Editing a helical minibinder against a hemerythrin-like protein

The target, a hemerythrin-like domain-containing protein from Paraburkholderia: MSFTDTLRHDHEAIFKLLDECQKLGISSEEGKKKLVQARALVQAHLKREDTQLYPVMQRHEETRELGAMYSTEMRHITADVNGFFDAYANGGSGLDYARHLGRTISQLRQRMTREEIRLYPAFANYCE

The starting minibinder: MLREQAKKVIELIAKRIAEHKAKVEEGKADPDEVSDFLSEIADLVDLLREVVPDMIKEEEKKQ

The site was a helical surface where Arg99, Arg109, Arg114 and Arg118 lay among polar Ser106 and Gln110 and hydrophobic Ile117, with Tyr70 and Glu73 alongside. The binder met it mainly through its acidic second helix, with the first helix reaching Ile117. All structures and binding effects here came from computation, not experiment.

Below, residues numbered up to 63 are the binder's and all higher numbers are the target's. Each mutant was built on, and compared with, the parent, meaning the leading design at that point.

1. In a word, the prediction for Q5R+E40V+L47T+E50M was worse, and by a long way. Gln5 had hydrogen-bonded to the Ile117 backbone and Glu40 to Ser106, while Leu47 lay against Arg114, Ile117 and Arg118. Glu50 had paired with both arginines and bonded to Tyr70. The mutant could not be placed reliably, and with so much changed, no single edit could be blamed.

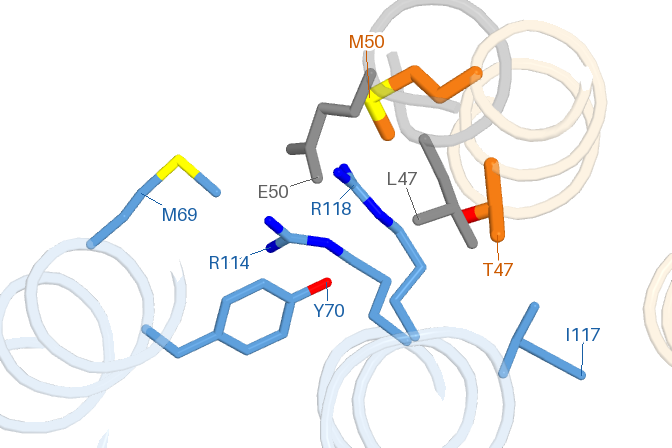
L47T and E50M near target Tyr70, Arg114, Ile117 and Arg118, with old side chains gray, new ones orange and target residues blue. In every panel, a dashed line is a polar contact in that particular model; the text counts only contacts that most of the models share.

2. The short version for M1L+L12A+L47T+E50Y: predicted binding was much weaker. Met1 had touched Asn125, and Leu12 had grazed Thr113 and Ile117. Again no trustworthy pose emerged. Both mutants had shortened Leu47 and removed the charge of Glu50, which suggested trouble in that region.

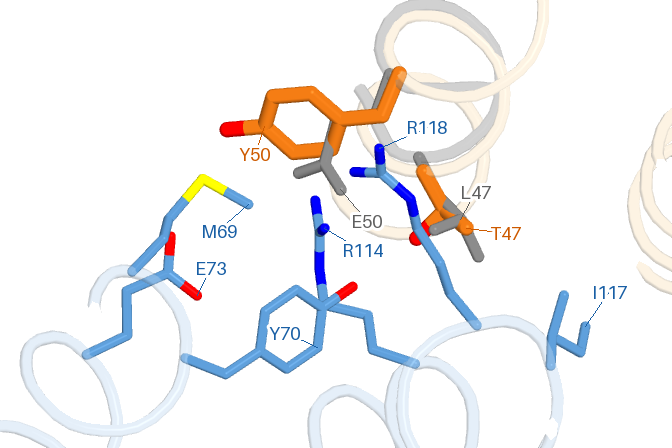
E50Y and L47T, overlaid on the earlier pose, near target Tyr70, Arg114, Ile117 and Arg118.

3. With D36N, predicted affinity improved, and this mutant became the parent. Asn36 rested against Ser106 just as the aspartate had. Elsewhere, Lys8 settled against Ile117 and the Asp43 backbone lost its hydrogen bond to Arg114. Asp36 had formed no salt bridge, so a neutral amide may have been cheaper to shield from water, although the contacts gave no clear explanation.

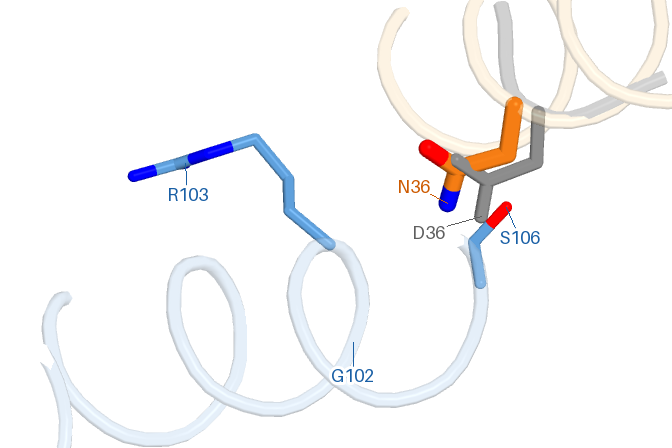
D36N beside target Gly102, Arg103 and Ser106.

4. One would expect E50R to bind far more weakly than the parent. Glu50 had bonded to Tyr70 and formed a salt bridge with Arg114; with arginine there, the model found no convincing arrangement. This edit stood alone, and the natural inference was that a positive charge facing Arg114 and Arg118 replaced attraction with repulsion.

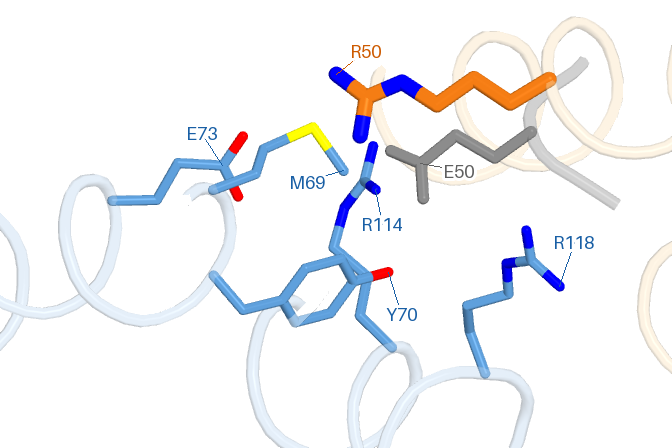
E50R, overlaid on the earlier pose, among target Tyr70, Glu73, Arg114 and Arg118.

5. For R16F+H20F+D43S, predicted affinity was lower than the parent's. Neither Arg16 nor His20 had held a lasting contact; Phe16 now lay against Arg109, while Phe20 found no partner. Ser43 still touched Gln110 but gave up the aspartate's packing and salt bridge with Arg114, and Ser39 lost its bond to Gln110. Those losses plausibly outweighed the new ring contact and a salt bridge gained between Asp54 and Arg118.

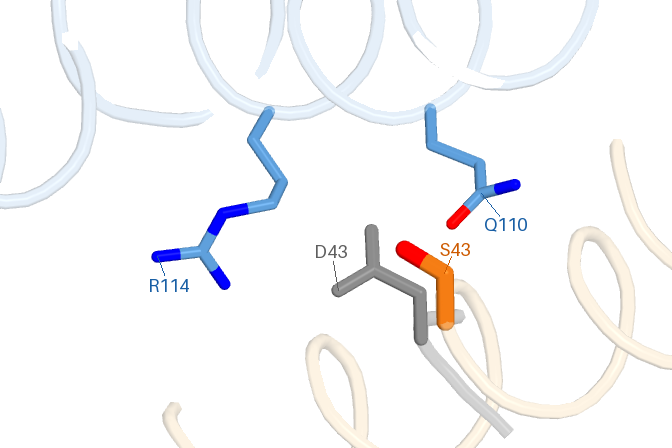
D43S next to target Gln110 and Arg114.

6. The modelled consequence of E40Q was greatly weakened binding. Yet Gln40, like Glu40, hydrogen-bonded to Ser106 and leaned on Gln110, while the Asp43 backbone gained a bond to Arg114 and Asp54 paired with Arg118. The contacts did not account for the drop. Since glutamine keeps the shape but loses the charge, longer-range attraction to this arginine-rich surface may have mattered.

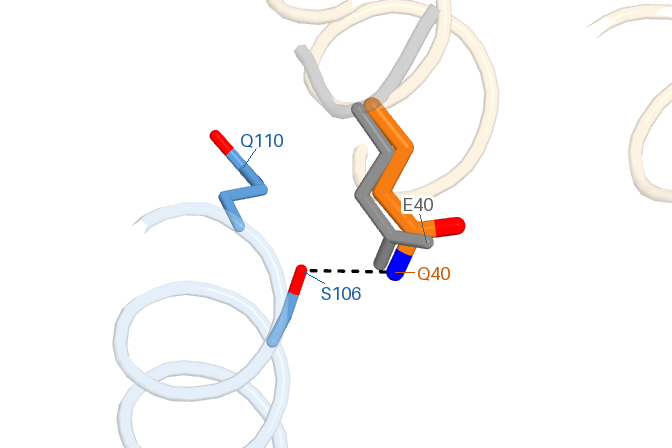
E40Q beside target Ser106 and Gln110.

7. Summed up in a word, the forecast for R16F+H20F+V51I was worse. Val51 had only brushed Ile117 and Arg118, whereas the larger Ile51 sat properly against Arg118. Gln5 also reached Arg118, Glu50 met Met69, and the Asp43 backbone bonded to Arg114. Neither phenylalanine, however, engaged the target. Greasy rings without partners may have been a liability, but the cause was not isolated.

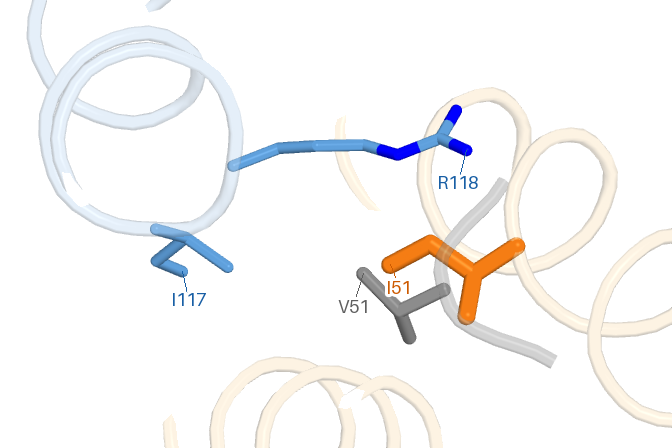
V51I near target Ile117 and Arg118.

8. In short, L12H+N36F+S39K was predicted to bind much less well. Leu12 had skimmed Thr113, Asn36 had touched Ser106, and Ser39 had hydrogen-bonded to Gln110. The mutant had no dependable pose. A bulky ring and a long cation may have suited this polar stretch poorly, though the histidine could also have contributed.

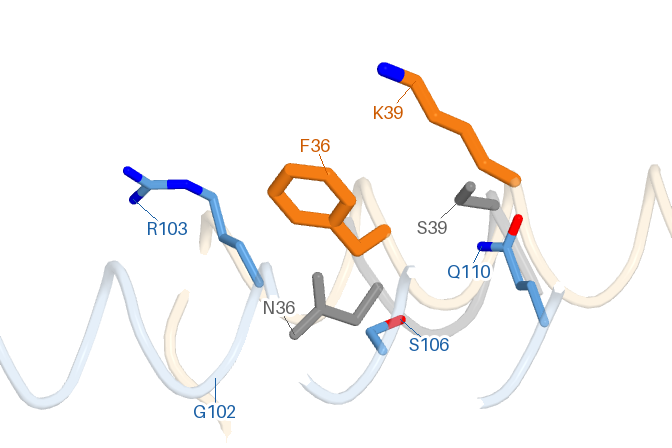
N36F and S39K facing target Gly102, Arg103, Ser106 and Gln110.

9. With V9H+D43S+E50T, predicted affinity worsened sharply, and the complex could not be modelled with confidence. Val9 had provided a hydrophobic contact to Ile117, and Asp43 and Glu50 had both paired with Arg114. Short hydroxyl side chains can still hydrogen-bond, but they presumably could not replace the carboxylates around that arginine.

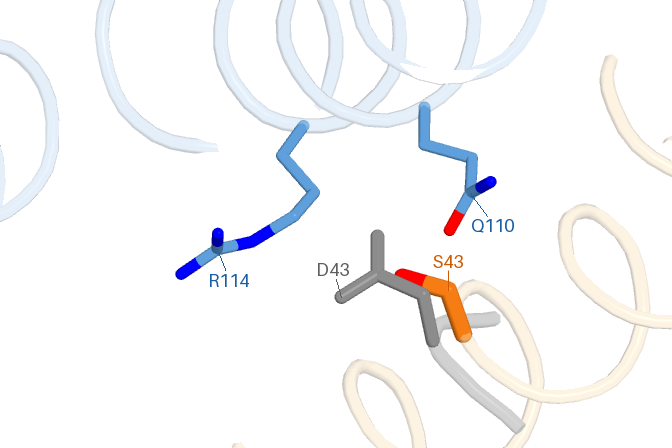
D43S beside target Gln110 and Arg114.

10. One would expect L12V+R16F+L47M+V51I to bind more tightly than the parent, which it replaced. Val12 made fuller contact with Thr113 than leucine had, and Phe16 lay against Arg109. Flexible Met47 kept the leucine's contacts with Arg114 and Ile117 and extended to Arg118, where Ile51 joined it. Gln5 moved its hydrogen bond from the Ile117 backbone to Arg118, and Glu19 paired with Arg109.

Arginine's long aliphatic stem makes a good surface for hydrophobic side chains, so better packing with the acids intact was a reasonable explanation. R16F and V51I had also appeared in mutant 7, there with H20F, so the credit belonged to the combination.

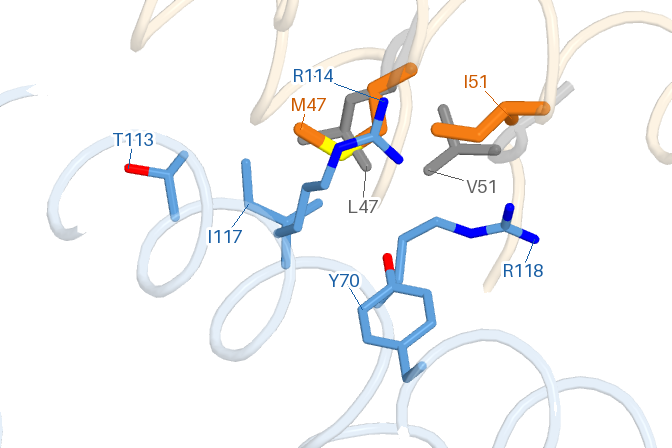
L47M and V51I by target Thr113, Arg114, Ile117 and Arg118.

11. For K7E+P53R+E60L, computed affinity was higher than the parent's, and these edits were carried forward too. None of the positions held a persistent target contact before or after, but Met47 now reached Thr113 and Glu50 recovered its bond to Tyr70. The effect was presumably indirect. Removing a proline could have steadied the second helix, although that edit was never tested alone.

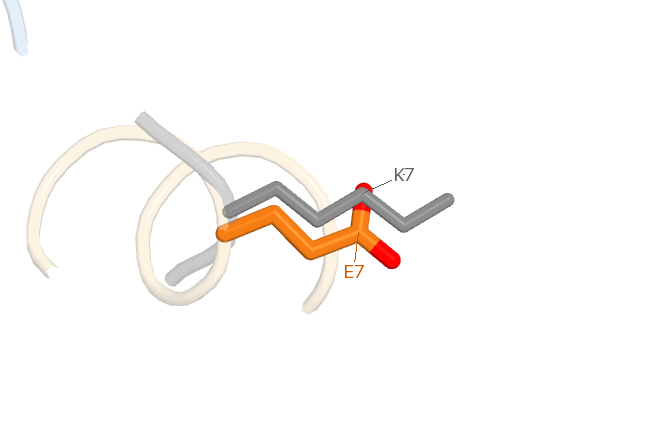
K7E, with no target residue near enough to be drawn.

12. The predicted consequence of D43N+E50D+K57R was weakened binding. Asn43 hydrogen-bonded to Arg114 and the Gln110 backbone but could not keep the salt bridge. The shorter Asp50 held Arg114 and escaped the like charge of Glu73, yet lost Tyr70 and Arg118. Arg57 paired with Glu65, which lysine had scarcely reached, and Glu40 touched Arg109. Apparently these gains did not repay the loss of charge at 43 and reach at 50.

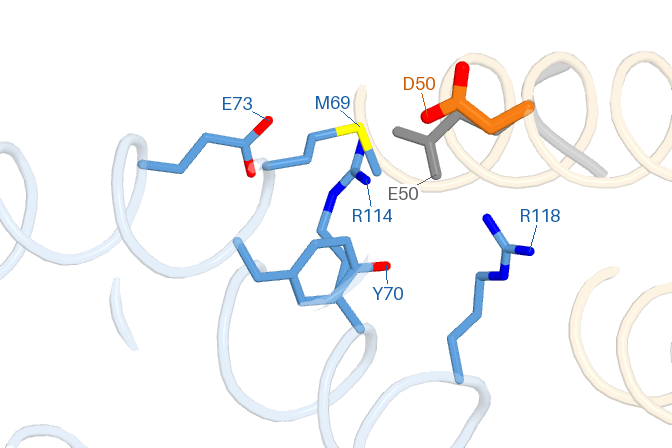
E50D among target Tyr70, Glu73, Arg114 and Arg118.

13. My one-word summary of the prediction for L2E+V9E+D43S was worse, emphatically so. No reliable pose was found. Leu2 had only grazed Arg118, but Glu9 put a charge where valine had covered Ile117, and Ser43 again removed a partner of Arg114. Adding acids elsewhere did not rescue the mutant, suggesting that their placement mattered.

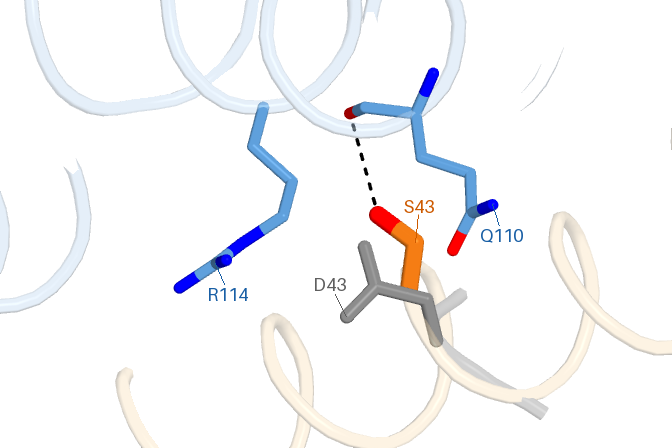
D43S alongside target Gln110 and Arg114.

14. The short version for D32Y+M47R+I51L: modelled binding was far poorer, and in a different pose. Tyr32 lost the aspartate's salt bridge to Arg99, and Leu51 lost the isoleucine's hold on Arg118. Arg47 bonded to the Ile117 backbone and touched Arg118, but abandoned the methionine's contacts with Thr113 and Arg114. A cation between target arginines may have driven the rearrangement.

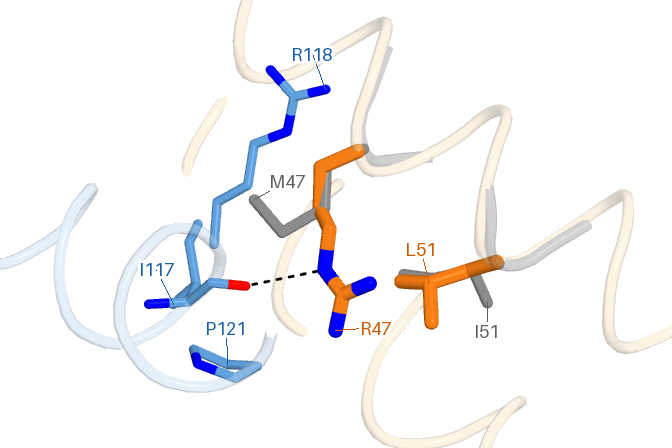
M47R and I51L near target Ile117, Arg118 and Pro121, with the old binder overlaid on the new pose.

15. With Q5P+E40P+D43Q, expected affinity fell steeply, and the binder's placement became uncertain. The edits removed the side chains that had linked Gln5 to Arg118 and Glu40 to Ser106, along with the charge of Asp43. Proline cannot donate a backbone hydrogen bond, so both helices may also have been distorted.

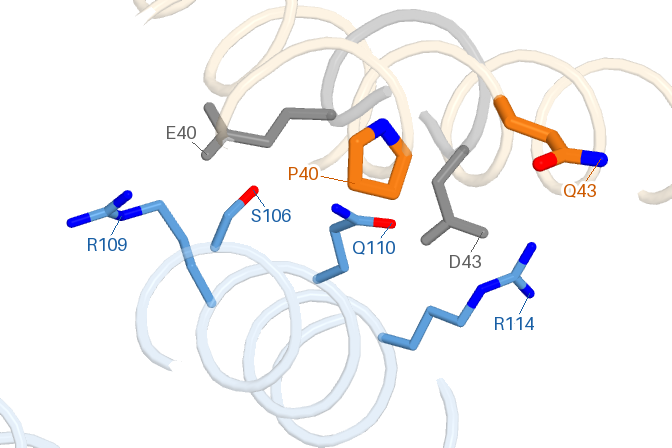
D43Q and E40P, overlaid on the earlier pose, near target Ser106, Gln110 and Arg114.

16. One would expect Q5R+D43F+E50Y to bind much more weakly than the parent. Gln5 had bonded to Arg118, and both acids had paired with Arg114. The mutant offered a like charge and uncharged rings instead, and yielded no credible pose. Aromatics can stack on arginine, but here they seemed a poor substitute for salt bridges.

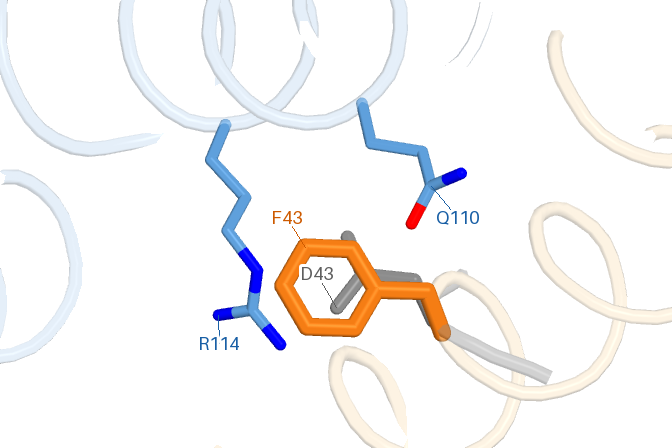
D43F, overlaid on the earlier pose, beside target Gln110 and Arg114.

The best design overall was mutant 11, carrying K7E+L12V+R16F+D36N+L47M+V51I+P53R+E60L. It had a confidently modelled interface and was predicted to bind far better than the start.

Its sequence: MLREQAEKVIEVIAKFIAEHKAKVEEGKADPDEVSNFLSEIADLVDMLREIVRDMIKEELKKQ

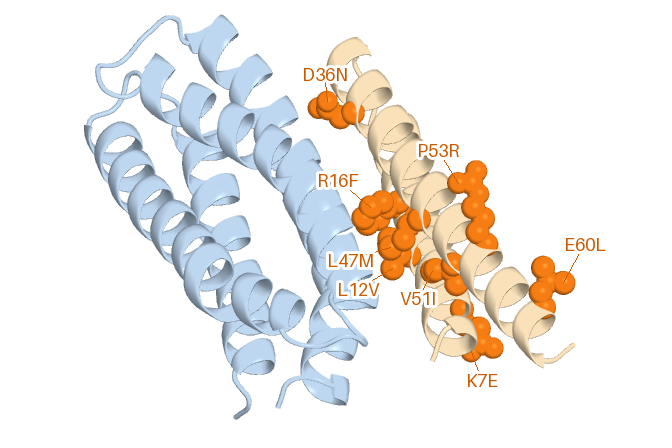
The final complex, with the target pale blue, the binder pale orange and side chains changed from the start as orange spheres.

The predictions favored a binder that met this target's arginines with well-placed acids: Asp43 at Arg114, and Glu50 reaching Arg114, Arg118 and Tyr70. Glu40 was also preferred to its amide, whereas neutral asparagine did better at 36. Asp32 and Asp54 added salt bridges to Arg99 and Arg118, and Ser39 and Gln5 hydrogen-bonded to Gln110 and Arg118, though none was tested singly.

Beside these, the models favored hydrophobic cover for Thr113, Ile117 and the arginine stems, supplied by Val9, Val12, Phe16, Met47 and Ile51 as a group. The clearest things to avoid were a positive charge at 50 and loss of the charge at 40. Combined edits also argued against neutralizing 43, shortening 50, placing polar or charged residues at 9 or 47, adding a partnerless ring at 20, and putting proline into the helices.